# Fitting a Helical Minibinder to a Ferredoxin Surface

A surface made largely of loops poses a mixed chemical problem: a binder must cover nonpolar side chains while finding partners for the charges and exposed backbone between them. The site on the non-heme iron oxygenase ferredoxin subunit from an Actinomycetota bacterium was of this kind, and the starting design was a 78-residue minibinder.

Target sequence: MTLQDVYRLGDLVDGQAVRVVVGAQPIALVLTDGELFAVDDRCSHADVSLSEGEVEGCLIECWLHGSQFDLRTGQPTCLPANAPVATFSVAVSGEGPDARILIDV

Starting binder sequence: SEEEEPEEIIEELKEEVKKFGFSDFALELLEEIEHSGLAEQVLRIYRHFEKRGVPSYEQLKIIINTLEEIMEQEQQQQ

This is the structural model for those sequences.
């Protein structure tokens, strides 16, 4: 698997999630508390985009049923979701706002 | 709004249960969770529904079904 350039770091705001697609894999890319995370954008409980939900600390929320997932592990932290979402490694290439965000799918 | 309390939203939902003719079980369910962490969860999904323009009847249906699912899962885990 090869790192894919998906986003400019300077375009992402802390507390923000955005949807990016690598091949056929939709990914929720999240910047929170200065850290980058990448998880499957598809909620494990419903056909809903996690990037459309709220980010709070290391948690991202499925907006339909209010389930939350730990961005570090993909594990759900509250019901009704009871299965994890996939996580992906993230790297940054370059410095400052023009740095590129890379994801290993 | 962002300053709403979970209990205020639960009370509004109780009125909608009566308005739309949902069962007494739906009303009892809302009363049961009104002062719990589930009320916070209901507030969060209510806010998302409002931003997305989900019709009130559908909001209530989804919320009640979600709470029923959570309660069922919690019982099965014990």
């Amino acid at each position: 698997m090869t790192l894919q350039d998906v986003y400019r770091l300077g375009d992402l705001v802390d507390g923000q999630a955005v949807r990016v697609v690598v091949g056929a894999q939709p990914i929720a890319l999240v910047l929170t508390d200065g850290e980058l995370f990448a998880v499957d954008d598809r909620c494990s409980h419903a056909d809903v985009s996690l990037s459309e939900g709220e980010v709070e600390g290391c948690l991202i929320e499925c907006w339909l049923h209010g389930s939350q997932f730990d961005l570090r592990t993909g594990q759900p932290t509250c019901l009704p979701a009871n299965a994890p979402v996939a996580t992906f490694s993230v790297a940054v290439s370059g410095e400052g706002p023009d740095a590129r965000i890379l994801i290993d799918v | 709004s962002e300053e709403e309390e979970p209990e205020e939203i639960i009370e509004e939902l109780k009125e909608e249960v009566k308005k739309f003719g949902f069962s007494d079980f739906a009303l009892e369910l809302l009363e049961e969770i009104e002062h719990s962490g589930l009320a916070e969860q209901v507030l969060r999904i209510y806010r998302h529904f409002e931003k997305r323009g989900v019709p009130s009847y559908e909001q209530l249906k989804i919320i009640i079904n979600t709470l029923e699912e959570i309660m069922e899962q919690e019982q099965q885990q014990q």

From binder helix 3, Gln41 and Arg44 hydrogen-bonded to the target's backbone, while His48, Phe49 and Arg52 gathered around its Trp63. Helix 4 ran past the target's Leu64, His65, Pro80 and Leu79.

Each step applied substitutions to the best design so far, called the working design, and was compared with it. All structures and outcomes were predicted by computation, with the interface as the basis of comparison, and none was measured.

## Around the target's Trp63

When I45M and H48A were modeled in step 1, the complex was greatly stabilized. Both lay on binder helix 3. Met45 rested against the target's His65, as isoleucine had. Ala48 still touched target Trp63 but gave up histidine's contact with Glu54 and hydrogen bond to Glu61. Elsewhere, binder Arg44 gained contact with target Gln68, and binder Arg52 lost its salt bridge to target Glu52, hydrogen-bonding to that residue's backbone instead.

A small alanine and a flexible methionine may have let the helix settle more comfortably, although their contributions could not be separated. This variant became the working design.

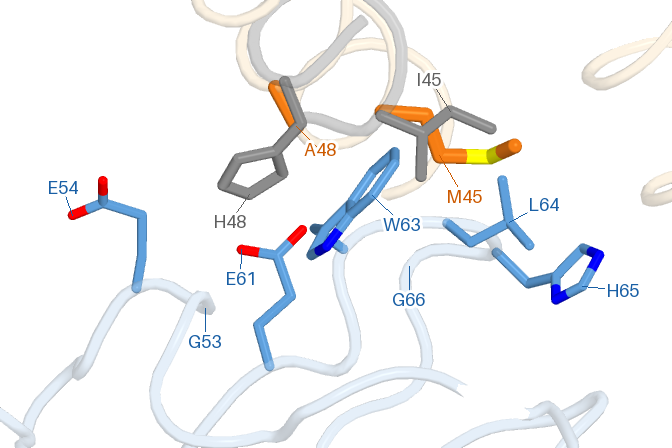
Binder substitutions I45M and H48A near target Glu54, Glu61, Trp63 and His65, with old side chains gray, new ones orange and target residues blue. Only one of the repeated predictions is pictured each time, with dashes for its possible hydrogen bonds; the text follows the consensus of the predictions, so the two can differ.

Step 2 introduced R52L, I70F and E74A, which on this prediction would make binding much weaker. No reliable bound arrangement emerged, so only the old contacts offered clues. Leucine's side chain could not replace arginine's hydrogen bond to target Glu52. On helix 4, phenylalanine may have crowded the target's Leu79 and Pro80, while alanine offered less reach toward that leucine.

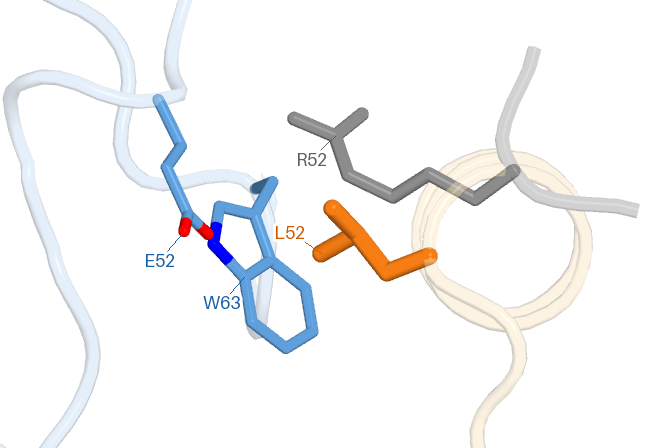
Binder substitution R52L beside target Glu52 and Trp63.

In step 3, the predicted effect of F49H and E50K on binding was neutral. Binder Phe49 had lain against target Trp63 and Leu64. Histidine kept the packing with Trp63 alone but hydrogen-bonded to the backbone of both, perhaps an even trade. Binder position 50 made no lasting contact with either charge, and binder Arg52 exchanged its backbone bond to target Glu52 for a salt bridge. Neither substitution was carried forward.

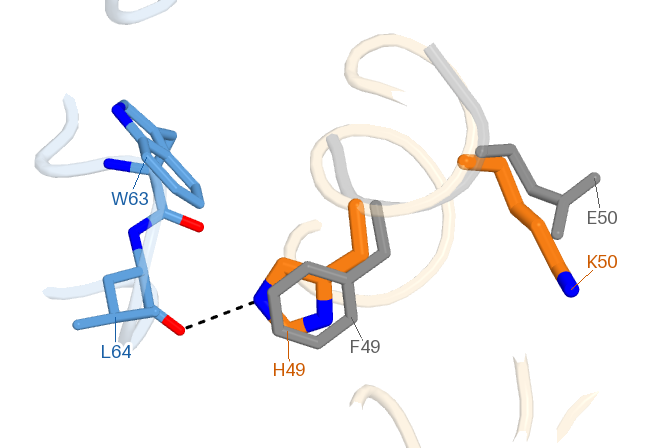
Binder substitutions F49H and E50K, shown with target Trp63 and Leu64.

Where R52K and E74D were made in step 4, the computed affinity slipped. Each preserved charge but shortened the side chain. Binder Lys52 stayed against target Trp63 without bonding to the Glu52 backbone, and binder Asp74 only grazed target Leu79. Binder Gln73 also lost its packing with target Pro80. Charge alone was apparently insufficient at one or both positions.

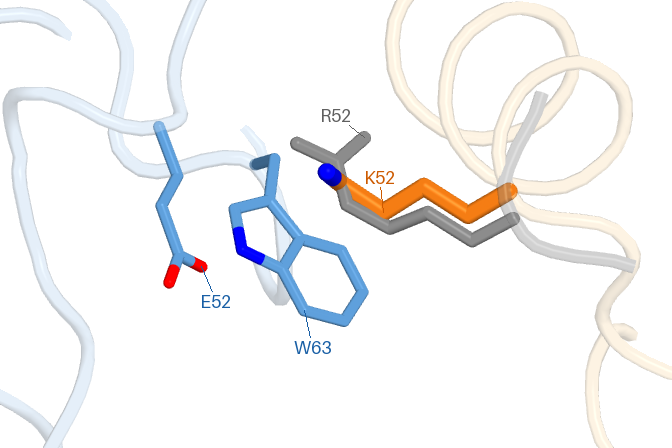
Binder substitution R52K next to target Glu52 and Trp63.

## The target's His65 loop and neighboring glutamates

For M45E and Q77F in step 5, the modeled verdict was strongly unfavorable, and the binder could not be placed with confidence. Binder Met45 had covered target His65, so a carboxylate there may have been costly to remove from water. Binder Gln77 had only brushed target Leu79, but a penalty from the bulky phenylalanine could not be excluded.

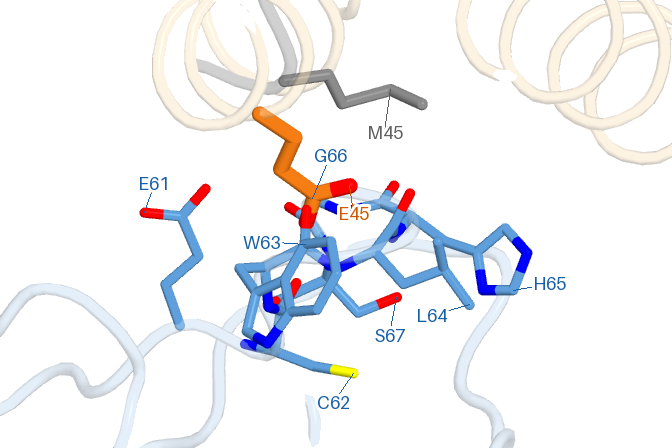
Binder substitution M45E, overlaid on the earlier design's pose, near target Trp63, Leu64, His65 and Gly66.

Step 6, combining the charge reversal R44E with I70T and Q77M, greatly weakened predicted binding. The new contacts were uncertain. Binder Arg44 had formed a salt bridge with target Glu61 and a hydrogen bond to the Gly66 backbone, and glutamate would probably have been repelled there. Threonine also offered less nonpolar surface to the target's Leu79 and Pro80 than isoleucine had.

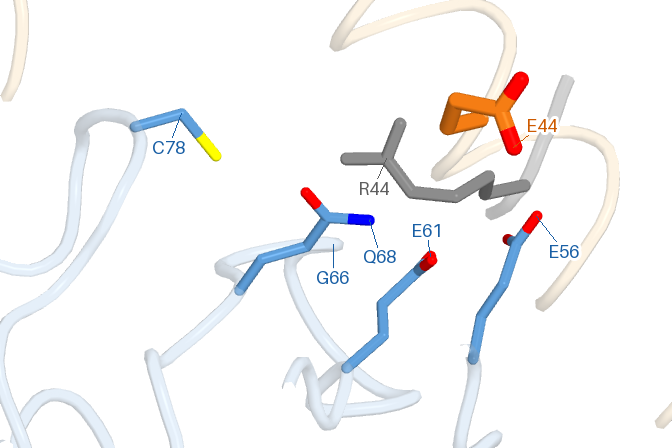
Binder substitution R44E among target Glu56, Glu61, Gly66 and Gln68.

When F49Y, R52H and E69D were modeled in step 7, the complex was destabilized. Binder Tyr49 kept the aromatic packing and added a hydrogen bond to the backbone of target Leu64. Binder His52 still touched target Trp63 but lost the bond to Glu52, while binder Asp69 kept its bond to target His45 but no longer nestled against that residue or Pro80. Binder Gln73 likewise lost packing with Pro80, gaining a bond to target Asn82. The added hydrogen bonds seemingly did not repay these losses.

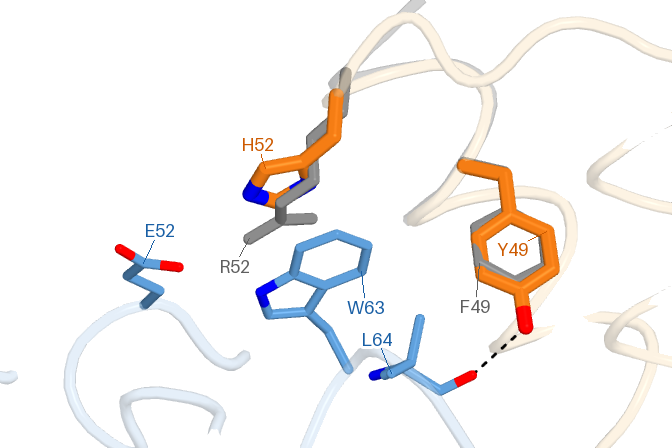
Binder substitutions F49Y and R52H around target Glu52, Trp63 and Leu64.

## The target's Leu79 and Pro80

On the prediction for step 8, Q41N and Q77V would make binding much weaker. Binder Gln41 had bridged two stretches of target backbone, at His65 and Leu79, while lying against Gly66. Asparagine, one methylene shorter, reached only Leu79. Binder Val77 made no steady contact, and the salt bridge from binder Arg44 to target Glu61 disappeared. The amide's shorter reach was a plausible cause, though it was not tested alone.

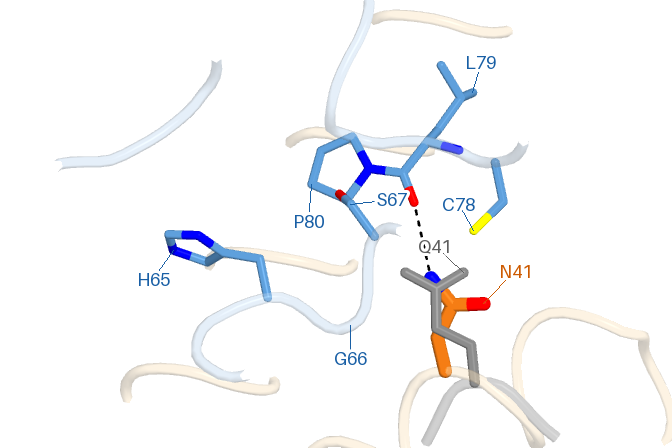
Binder substitution Q41N with target His65, Gly66 and Leu79.

The computed effect of S36T, L60A and E74L in step 9 was positive. Binder positions 36, in a loop, and 60, in helix 4, had no persistent target contact before or after. Binder Leu74 leaned on target Leu79, as glutamate had. Pairing two nonpolar side chains may have improved that contact, but indirect effects of the other substitutions remained possible. All three entered the working design.

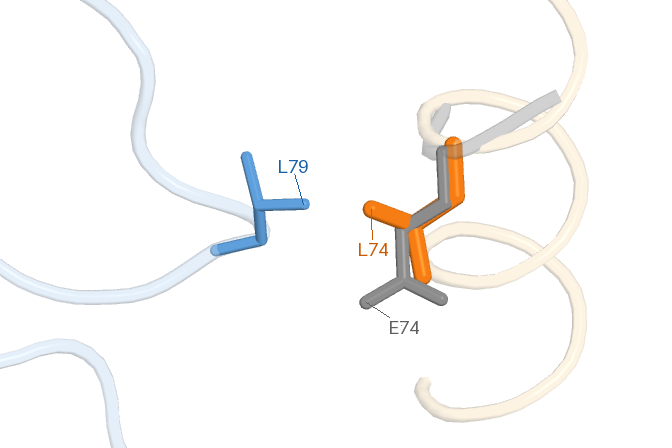
Binder substitution E74L beside target Leu79.

Where Q41V, R52F and L74M were made in step 10, predicted affinity fell steeply, and no dependable complex was obtained. The side chains of valine and phenylalanine could not supply the hydrogen bonds that binder Gln41 and Arg52 had made to the target's backbone. Methionine kept the position facing target Leu79 nonpolar and was chemically the mildest change.

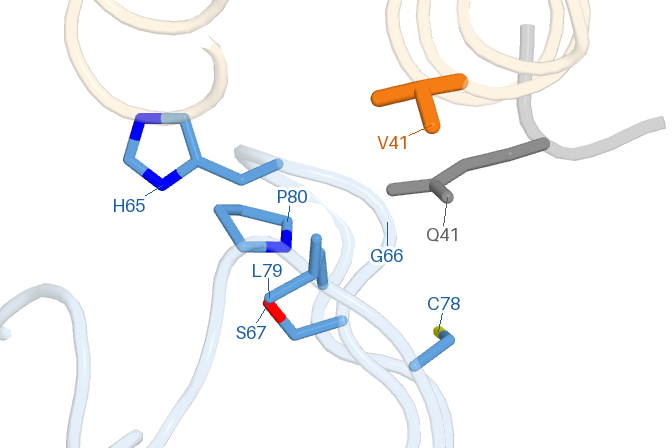
Binder substitution Q41V near target His65, Gly66 and Leu79.

For F49R, I62V and I70E in step 11, the computed verdict was strongly unfavorable, with the binder's placement unresolved. Charges replaced the nonpolar groups that had covered the target's Trp63 and Leu64 on one side and its Leu79 and Pro80 on the other, which probably suited neither patch. Valine also trimmed the binder side chain that had met Leu64 from helix 4.

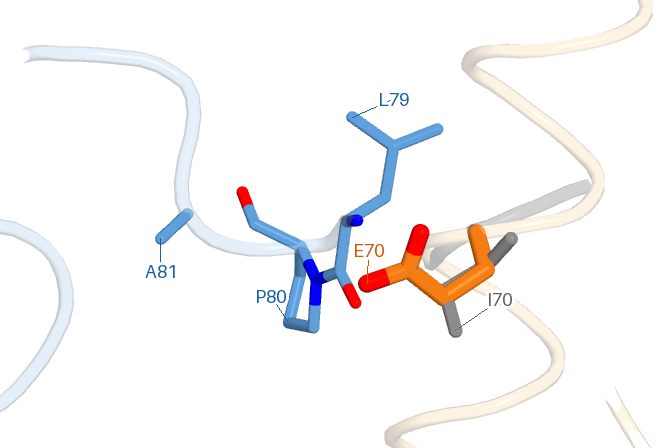
Binder substitution I70E, overlaid on the earlier design's pose, with target Leu79, Pro80 and Ala81.

## Polar contacts around the target's Glu61 and Leu64

Step 12, replacing two helix 3 arginines through R44K and R52N, greatly weakened modeled binding. Binder Lys44 formed a salt bridge with target Glu56, abandoning arginine's contacts with Glu61, Gly66 and Gln68. Binder Asn52 touched target Trp63 but lost the backbone bond to Glu52. Arginine's broad guanidinium group can engage a carboxylate and a backbone carbonyl at once, which may explain why lysine did not reproduce its contacts.

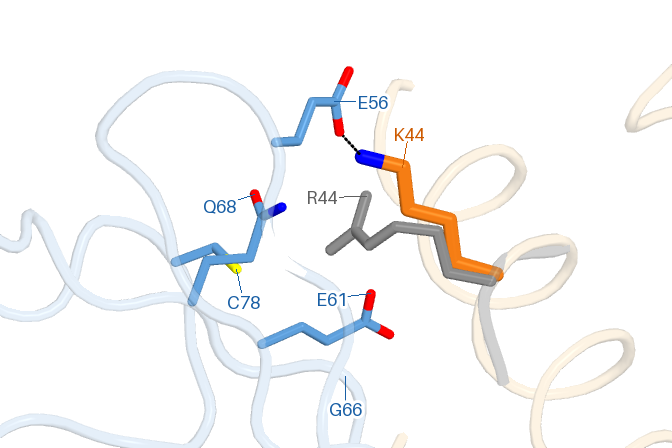
Binder substitution R44K among target Glu56, Glu61, Gly66 and Gln68.

When I62E and E69R were modeled in step 13, the complex was greatly destabilized. The local contacts did not explain this: binder Glu62 still met target Leu64 and added a hydrogen bond to His65, while binder Arg69 preserved the contacts with target His45 and Pro80. Possible causes included a charge beside leucine, the charge reversal itself, and the accompanying loss of binder Arg44's salt bridge to target Glu61.

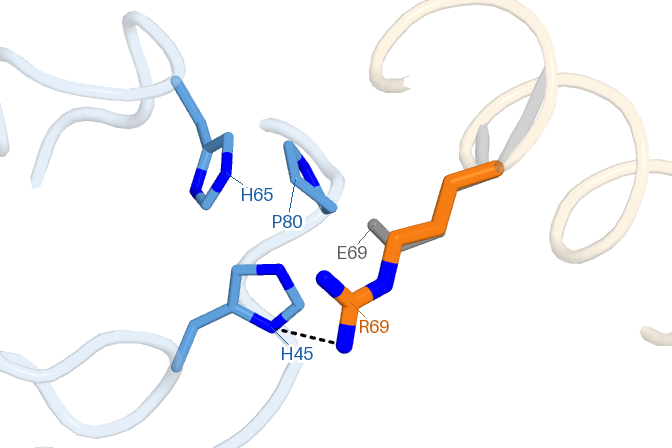
Binder substitution E69R near target His45, His65 and Pro80.

Step 14 brought Q41A, A48S and R52L, which were predicted to make binding much weaker and left no trustworthy bound structure. As in step 10, binder positions 41 and 52 both lost side chains able to hydrogen-bond to the target's backbone, a likely source of the penalty. Serine also introduced a hydroxyl where alanine had touched target Trp63.

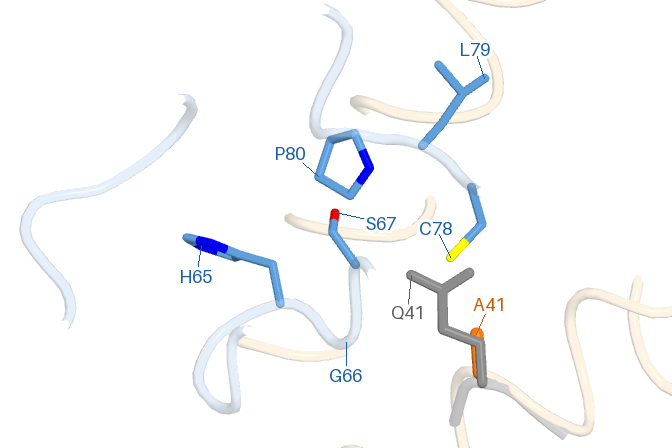
Binder substitution Q41A, overlaid on the earlier design's pose, near target His65, Gly66 and Leu79.

In step 15, the expected effect of I62N and Q77P on binding was negative. Binder Asn62 traded packing against target Leu64 for a hydrogen bond to its backbone. Binder Pro77 had no stable contact and may have disturbed the end of helix 4. Binder Gln73 gained a bond to target Asn82 but lost packing with Pro80, and binder Arg44 again lost its salt bridge to target Glu61.

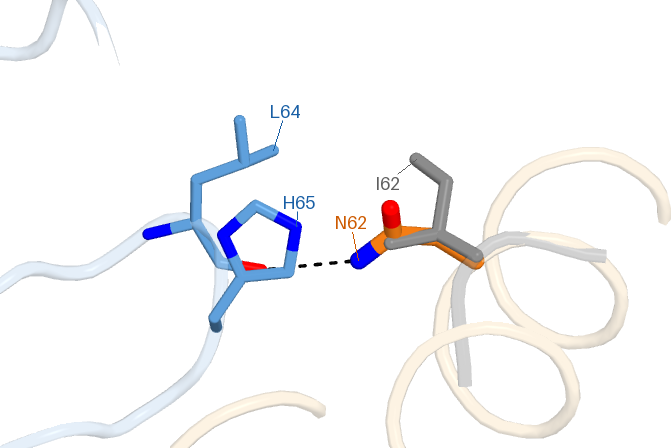
Binder substitution I62N beside target Leu64 and His65.

Where F49P, I62V and T66E were made in step 16, modeled affinity dropped sharply, and the binding geometry was uncertain. Proline removed the ring that had covered target Trp63 and Leu64 and may have distorted helix 3. Valine shortened another partner of Leu64, and glutamate put a longer, charged group where threonine had fitted against target His65 and Pro80.

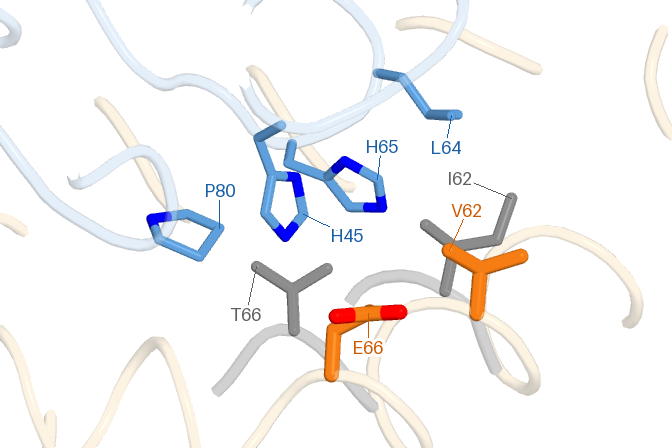
Binder substitutions T66E and I62V, overlaid on the earlier design's pose, with target His45, Leu64, His65 and Pro80.

## The interface as a whole

The best design was the one from step 9, carrying S36T, I45M, H48A, L60A and E74L. It was predicted to bind far better than the starting design, and its interface was modeled with confidence.

Final binder sequence: SEEEEPEEIIEELKEEVKKFGFSDFALELLEEIEHTGLAEQVLRMYRAFEKRGVPSYEQAKIIINTLEEIMEQLQQQQ

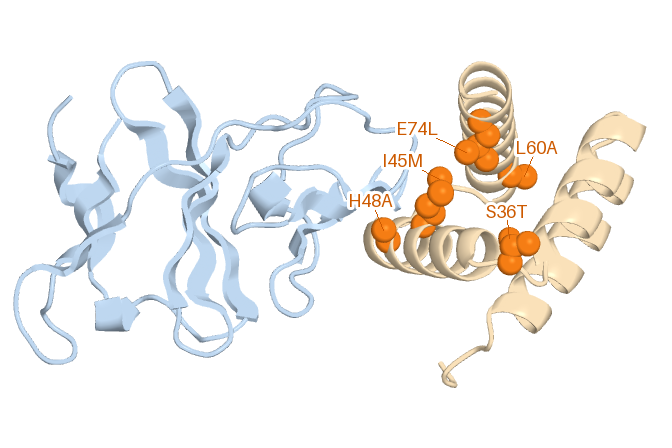
The final complex, with the target pale blue, the binder pale orange and side chains that differ from the start as orange spheres.

Because substitutions always came in groups, the preferences at single positions remained inferences. On binder helix 3, the predictions favored long hydrogen-bond donors that reached the target's backbone: Gln41, Arg44 and Arg52. Arg44 also paired with target Glu61, and binder Lys51, never varied, paired with target Glu54. Among these polar residues, the favored binder combined a flexible, nonpolar Met45 with a small Ala48 and a ring at position 49, where histidine appeared tolerable in place of phenylalanine.

On helix 4, the predictions favored nonpolar side chains, with Ile62 against target Leu64, and binder Ile70 and Leu74 around target Leu79. Binder Thr66, Glu69 and Gln73 surrounded target Pro80, with the glutamate also bonding to target His45. The models generally disfavored variants that shortened the polar anchors, reversed interface charges, put charges at nonpolar contacts or placed proline in a helix, and an added hydrogen bond was no assurance of a better design.